Shaping an antibody against a Paenibacillus carrier domain

A serine at the head of a helix, where carrier domains typically bear their phosphopantetheine arm, marks this site on a carrier domain-containing protein from Paenibacillus. A model predicts every structure and binding outcome here, and nothing is measured in an assay.

The target: MTNSTDQALFQTVREAVVTVMKRNVELNENTKLSDEGLDSITTVRLLVQLEKKLSIQFREEDLTLDNFVTISSIMAMLGKYGVTA

The starting antibody Fv: VH: EVQLQESGPSLVKPSQTLSLTCSVTGDLKRILVLSWIRKFPGNKLEYMGYIELGGKTNYHPSLKSRISITRDTSKNQYYLQLNSVTTEDTATYYCARLAEDYWGQGTSVTVSS VL: DIVLTQSPATLSVTPGDSVSLSCRASQSIEDALHWYQQKSHESPRLLIKYADLLLSGIPSRFSGSGSGTDFTLSINSVETEDFGMYFCQQLYSNAFTFGGGTKLEIK

This is the structural model for those sequences.
């Protein structure tokens, strides 16, 4: 985390991940989400949770698993949307 | 952008196998989950099942004994196979990306002797 | 098994009326409900994600509300282009069940 804006975005994304996982999971920005049980179905649910929390609609080109490897990956992708929390 | 188009026979006889193709224009990596859905006469929708990007499938319990969803990534195609059809399988069949506004146009299938 | 019950089955209205369509789940599905519109000879069109998130490009006269078991799609001042079928879909379980639909028709 490089600043307070990145920390706020991290917490927002982390909360969305925990919500869709429906279990108590310890996550940092580098945790590999597939190791914690994030699959394609859960990723679809995560997409919508992020859209709701951040008031955005993802562009089609961003809807790939490559963008959802870690919370850091998700945050990098969200930067394209001007989201800094 | 991703586009989906269904194709296959419009008429199938009872007890035969219905085989449909969903052709994809665009990058398959943008389809995390590909679904098959059908609409019966009388405007009822049924979610039939899905295939994930890694190939894992899930099927509606009432269809599990007769349904197969597969894909061929080299051809940008997904397939629905429904065995032992009856007249109650008459419907318009759609492929769709799960929870998104990307549905194919649909293909009408009649099961009749 | 999650069952979605849509009511009424048919809703006859005059353009300009405001209407509410109901979708009731047999168990809590939190906010995991989508609303679709389907006109004759067209594919379903997603209107609302997760109870209340209106998609870009959908007219603002559409809105969604609810959580748990009771959900509502509202159309403020129905236009002639709005007539057709409306479906809810749950995304809480991997069955992704649809409701039985509501037909919105001209009175």
């Amino acid at each position: 985390m490089t600043n307070s804006t990145d920390q706020a975005l991290f917490q927002t994304v982390r909360e969305a991940v925990v919500t869709v996982m429906k279990r108590n999971v310890e996550l940092n920005e580098n945790t590999k989400l597939s190791d914690e049980g994030l699959d394609s179905i859960t990723t679809v649910r995560l997409l919508v949770q992020l859209e709701k929390k951040l008031s955005i609609q993802f562009r089609e080109e961003d809807l790939t698993l490559d963008n959802f490897v870690t919370i850091s990956s998700i945050m990098a992708m969200l930067g394209k949307y001007g989201v800094t929390a | 952008e991703v586009q989906l188009q269904e194709s296959g026979p419009s008429l199938v006889k009872p007890s035969q196998t219905l085989s449909l193709t969903c052709s994809v224009t665009g990058d398959l990596k943008r389809i995390l989950v590909l679904s098959w859905i059908r609409k019966f006469p009388g405007n009822k929708l049924e979610y039939m099942g899905y295939i994930e990007l890694g190939g894992k499938t899930n099927y509606h319990p009432s269809l599990k004994s007769r349904i197969s969803i597969t894909r061929d990534t080299s051809k940008n195609q997904y397939y629905l196979q429904l065995n032992s059809v009856t007249t109650e399988d008459t419907a318009t069949y759609y492929c769709a990306r799960l929870a998104e506004d990307y549905w194919g146009q649909g293909t009408s299938v009649t099961v009749s002797s | 098994d999650i069952v979605l019950t849509q009511s009424p089955a048919t809703l006859s209205v005059t353009p300009g009326d405001s209407v509410s369509l109901s979708c009731r789940a047999s168990q809590s599905i939190e906010d995991a409900l989508h609303w679709y519109q389907q006109k004759s000879h067209e594919s379903p069109r997603l209107l609302i994600k997760y109870a209340d998130l209106l998609l870009s490009g959908i007219p603002s006269r559409f809105s969604g509300s609810g959580s748990g078991t009771d959900f509502t799609l509202s159309i403020n001042s129905v236009e002639t282009e709005d007539f057709g079928m409306y479906f809810c879909q749950q995304l809480y379980s991997n069955a992704f069940t649809f409701g039985g639909g509501t037909k919105l028709e001209i009175k």

Numbering runs sequentially along each chain. Antibody residues are marked heavy or light, and unmarked ones, like that serine, S40, are the target's. Each step is compared with the running best, initially the starting Fv.

Heavy R30 in CDR-H1 lies against E60 and E61, and heavy L53 in CDR-H2 against L65. What does heavy R30K/L53I do?

Prediction: The score hardly moves, so the running best stands. Lysine keeps E60 and isoleucine keeps L65, preserving much of the chemistry.

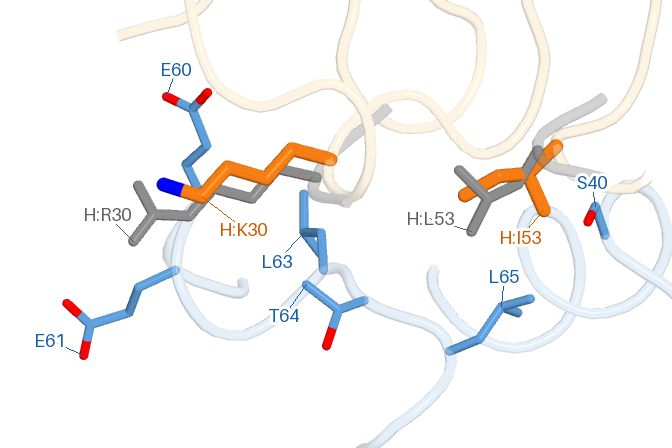
Heavy R30K/L53I near E60, E61 and L65, with old side chains gray, new ones orange and target residues blue. Only one of the repeated predictions is pictured each time, with dashes for its possible hydrogen bonds; only those that persist from model to model count as bonds in the text.

Heavy Y102 in CDR-H3 hydrogen-bonds to E60, while light L53 in CDR-L2 rests on E51 and K52. How does heavy Y102K/light L53E fare?

Prediction: It is inferior by the score. Lysine forms a salt bridge with E60, but glutamate only grazes its neighbors, perhaps repelled by E51.

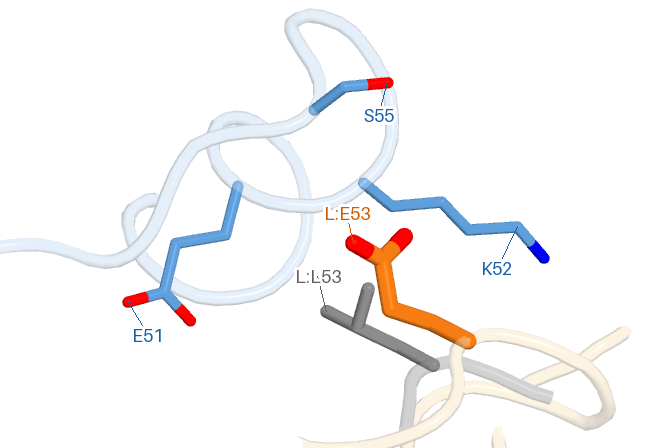
Light L53E beside E51, K52 and S55.

Heavy L98 in CDR-H3 covers V44, and light L53 still meets E51 and K52. What about heavy L98R/light L53F?

Prediction: The pair is predicted to bind worse. Arginine still reaches V44, though its charge probably suits that hydrophobic surface poorly. Phenylalanine trades both old partners for Q57.

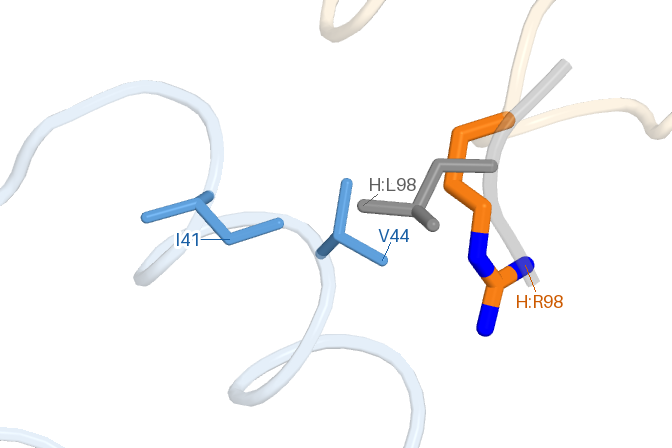
Heavy L98R beside I41 and V44.

Heavy E52 in CDR-H2 touches S40 and I41 and hydrogen-bonds to the S40 backbone, close to the like charge of D39. Light S93 in CDR-L3 bonds to R45 through its backbone. What follows from heavy E52L/light S93G?

Prediction: Modelled binding is far worse. Leucine retains only I41, and glycine scarcely meets R45. Losing two hydrogen bonds may outweigh any relief from repulsion.

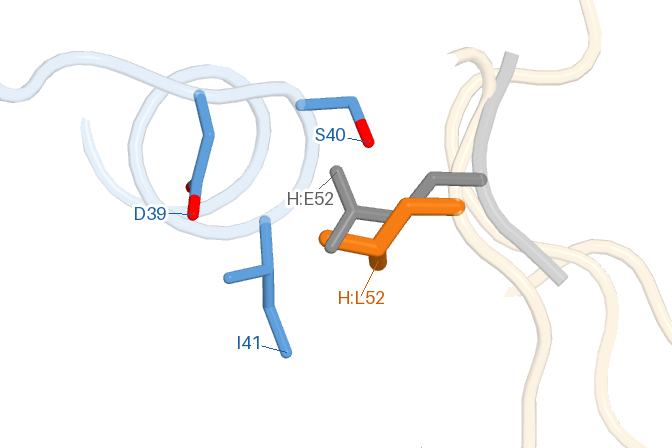
Heavy E52L beside D39, S40 and I41.

Heavy V33 in CDR-H1 sits against S40 and I41. With light L53 again leaving its place on E51 and K52, how does heavy V33I/light L53K compare?

Prediction: By the score, it is far inferior. Isoleucine adds V44, but neighboring heavy L32 loses V44 and T64, suggesting crowding. Lysine finds no lasting partner.

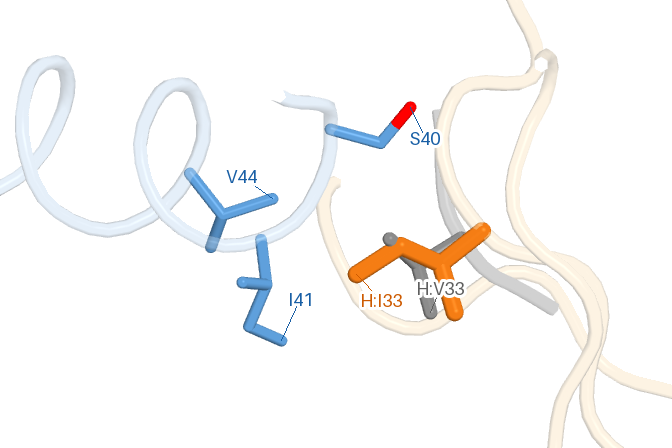
Heavy V33I beside S40, I41 and V44.

Heavy E52 bonds to the S40 backbone, whereas light L55 in CDR-L2 only brushes Q57. What happens with heavy E52Y/light L55Y?

Prediction: This variant is predicted to bind far worse. The model cannot place it reliably, so contacts offer no explanation.

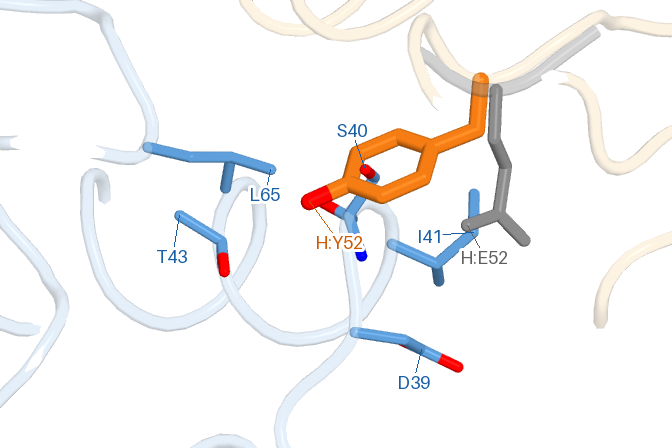
Heavy E52Y, laid onto the earlier design's pose, near D39, S40 and I41.

Heavy Y102 bonds to E60, and light F96 in CDR-L3 leans on I41. Where does heavy Y102H/light F96Y lead?

Prediction: The result is inferior by the score. Both new rings slip to marginal contact. Possibly the added hydroxyl is unwelcome beside hydrophobic I41.

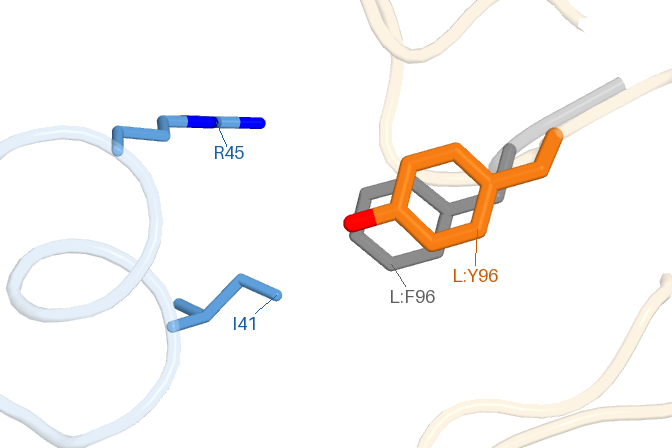
Light F96Y beside I41 and R45.

Heavy E100 in CDR-H3 has no stable partner, and light S93 makes its backbone bond to R45. What comes of heavy E100Y/light S93N?

Prediction: It is superior by the score and becomes the running best. Tyrosine settles against L47, V48, E51 and L63 and hydrogen-bonds to E51, while asparagine keeps the R45 bond. A ring covering hydrophobic surface is the likely gain, though neither replacement is tested alone.

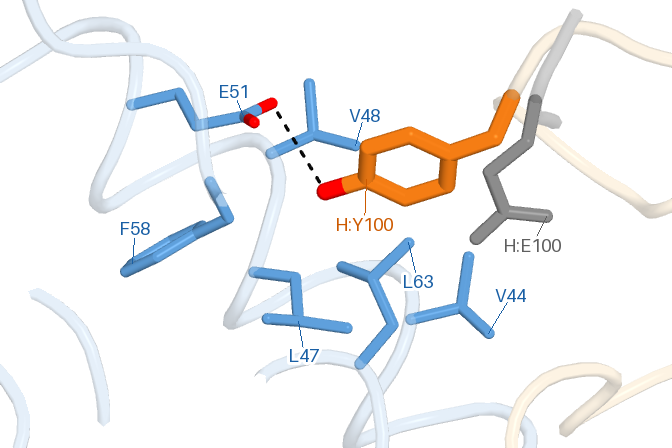
Heavy E100Y among L47, V48, E51 and L63.

Heavy E52 now touches S40, still near D39, and heavy L53 lies on L65. What does heavy E52Q/L53I bring?

Prediction: The pair is predicted to bind better, and both replacements carry forward. Glutamine hydrogen-bonds to S40 and the backbones of S40 and I41. Isoleucine keeps L65 and adds a bond from its backbone to S40. The amide plausibly offers polarity without repelling D39.

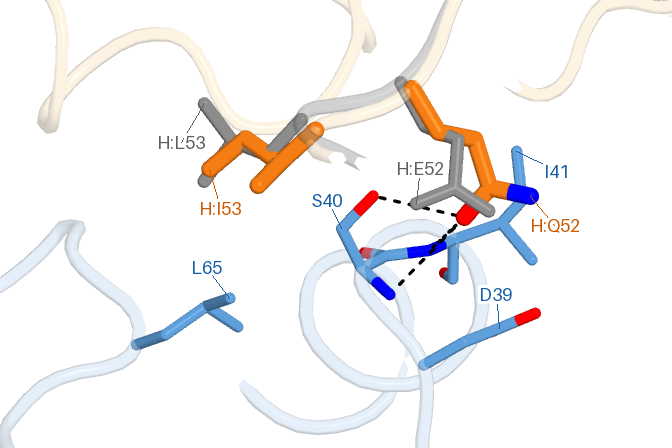
Heavy E52Q/L53I beside D39, S40, I41 and L65.

In CDR-L2, light Y50 covers V48 and bonds through its backbone to K52, which also forms a salt bridge with light D52. How does light Y50W/D52S do?

Prediction: The score is about level, and the running best stays. Tryptophan adds contact with K52 and a hydrogen bond to Q49, perhaps offsetting the bridge that serine gives up.

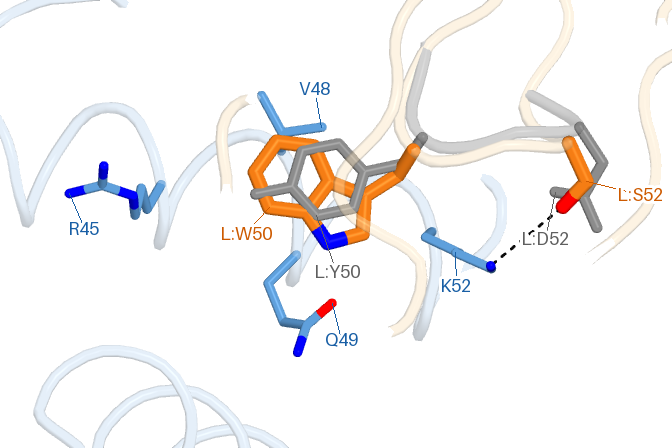
Light Y50W/D52S beside V48, Q49 and K52.

Heavy Y100 spans L47, V48, E51 and L63, and light L53 now touches only E51. What is the effect of heavy Y100H/light L53F?

Prediction: Expected binding is worse. Phenylalanine reaches E51, S55 and Q57, but histidine makes no consistent contact, probably the larger consequence.

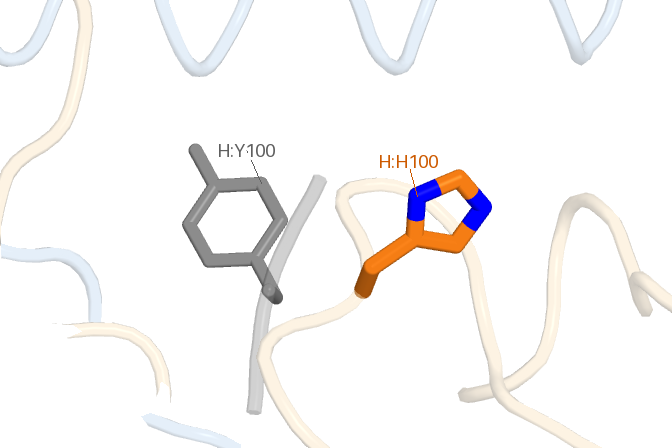
Heavy Y100H, with the old binder laid onto the new pose and no target residue near enough to draw.

Heavy L32 in CDR-H1 nestles among T43, V44, T64 and L65, its backbone bonded to S40. Light L53 remains on E51. What of heavy L32Y/light L53V?

Prediction: The variant is far inferior by the score. Tyrosine loses all four neighbors and only skims S40, while valine shifts to K52. The hollow seems too tight for the ring.

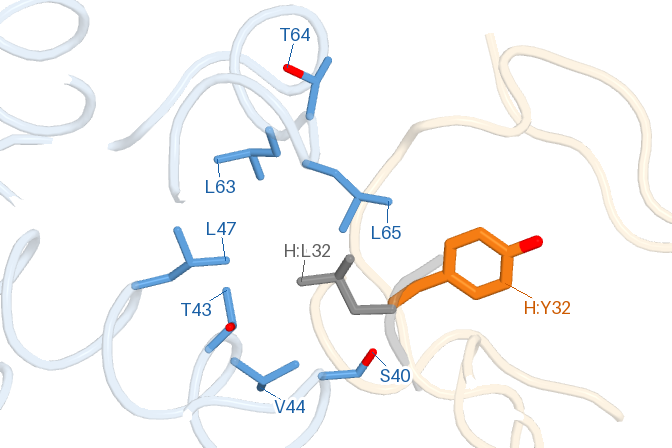
Heavy L32Y near T43, V44, T64 and L65.

Light L53 contacts E51, and light L55 just brushes Q57. How does light L53H/L55N turn out?

Prediction: This design is predicted to bind better and takes over as the running best. Histidine lies against E51 and K52 and hydrogen-bonds to Q57 and the I56 backbone, although the heavy chain loses some bonds to S40. Asparagine stays peripheral, so the compact polar ring is the likelier contributor.

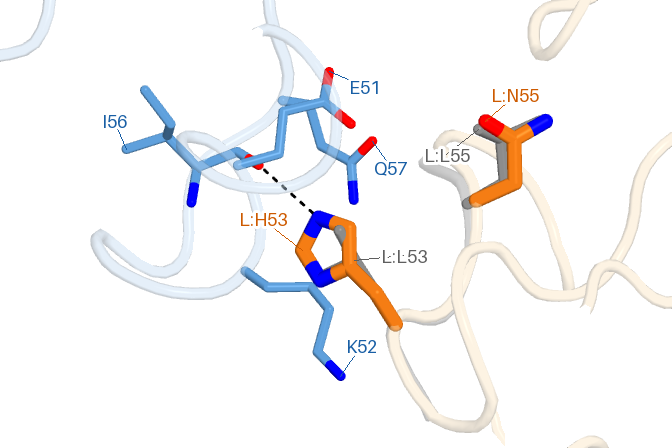
Light L53H/L55N beside E51, K52, I56 and Q57.

Heavy R97 in CDR-H3 forms a salt bridge with E60. Light Y50 covers V48 and Q49 and bonds to K52. What does heavy R97Y/light Y50H change?

Prediction: The score rates it far inferior. Tyrosine finds no steady partner, and histidine touches V48 and K52 without the backbone bond. Heavy Y100 also loses V48 and its E51 bond, so the missing bridge may unsettle CDR-H3.

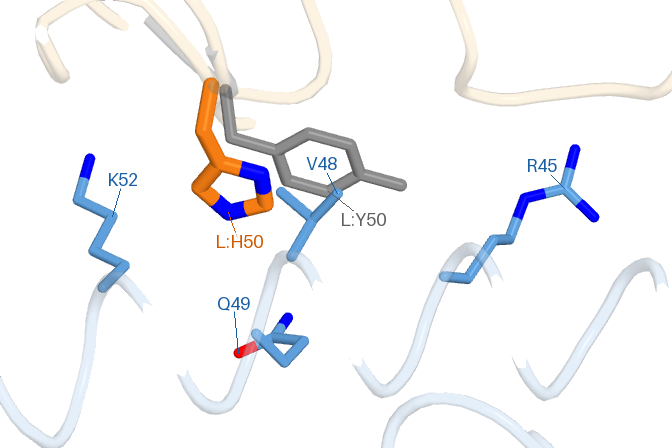
Light Y50H beside V48, Q49 and K52.

Heavy Q52 bonds to the backbones of S40 and I41, and heavy Y100 occupies the patch from L47 to L63 described earlier. What happens on restoring the original residues with heavy Q52E/Y100E?

Prediction: It is predicted to bind far worse. Heavy E52 loses those bonds and faces D39 again, while heavy E100 keeps only L63. Both acids appear mismatched to their surroundings.

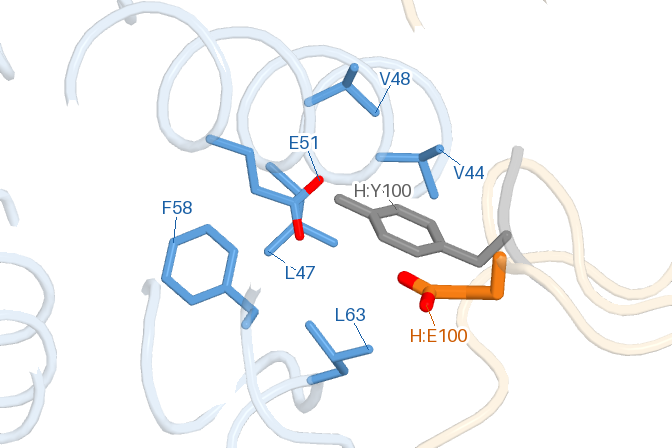
Heavy Y100E among L47, V48, E51 and L63.

Heavy Y102 by now only grazes E60, and light Y50 still meets V48, Q49 and K52. How does heavy Y102H/light Y50W compare?

Prediction: The two designs score much alike, leaving the running best in place. Histidine hydrogen-bonds to E60, and tryptophan extends to R45. The contacts do not explain why these additions bring no gain.

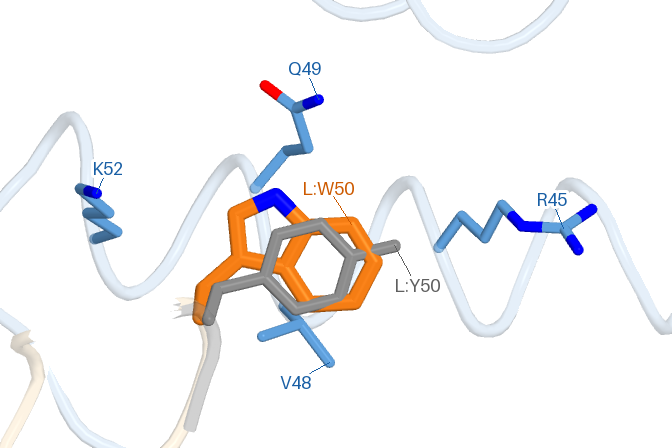
Light Y50W beside R45, V48, Q49 and K52.

Light N94 in CDR-L3 hydrogen-bonds to R45, and light Y50 holds its place on V48, Q49 and K52. What does light Y50V/N94A do?

Prediction: Modelled binding is essentially unchanged, and the running best remains. Valine keeps V48 and the backbone bond to K52. Alanine and light N93 lose their bonds to R45, but the backbone of light Y92 gains one, perhaps compensating.

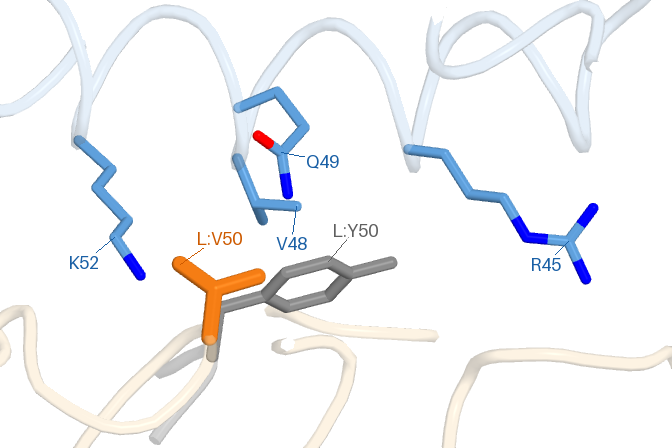
Light Y50V beside R45, V48, Q49 and K52.

The overall best carries heavy E52Q/L53I/E100Y and light L53H/L55N/S93N. Its interface is confidently modelled, and it is predicted to bind far better than the start.

Its sequences: VH: EVQLQESGPSLVKPSQTLSLTCSVTGDLKRILVLSWIRKFPGNKLEYMGYIQIGGKTNYHPSLKSRISITRDTSKNQYYLQLNSVTTEDTATYYCARLAYDYWGQGTSVTVSS VL: DIVLTQSPATLSVTPGDSVSLSCRASQSIEDALHWYQQKSHESPRLLIKYADHLNSGIPSRFSGSGSGTDFTLSINSVETEDFGMYFCQQLYNNAFTFGGGTKLEIK

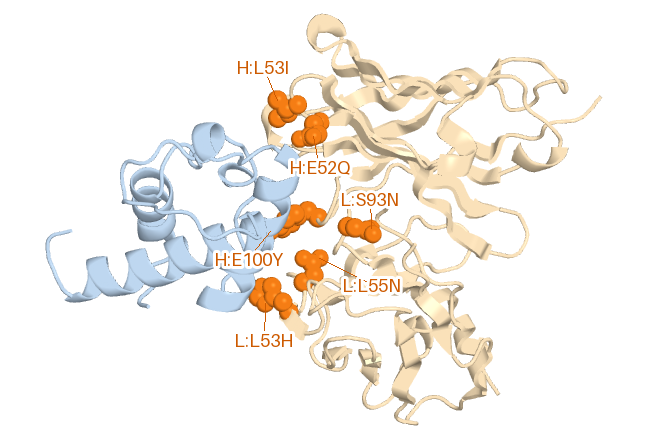
The final complex, with the target pale blue, the binder pale orange and side chains that differ from the start as orange spheres.

What does this target want? Since the replacements come in pairs, each preference is an inference. Over the hydrophobic center, the predictions favor tyrosine at heavy 100, covering L47, V48 and L63 while bonding to E51. They favor modest aliphatic side chains at heavy 32, 33 and 98 around V44, and phenylalanine at light 96 against I41.

Around the rim, they favor a neutral amide at heavy 52 for S40 and I41, histidine at light 53 for I56 and Q57, and arginine at heavy 97 for E60. CDR-L3 holds R45 largely through its backbone. Light 50 tolerates tyrosine, tryptophan or valine, all of which keep the backbone bond to K52.

The predictions argue against acids at heavy 52 and 100, extra bulk at heavy 32 and 33, leucine or tyrosine at heavy 52, and charge at heavy 98 or light 53. Additional contacts alone do not ensure better predicted binding.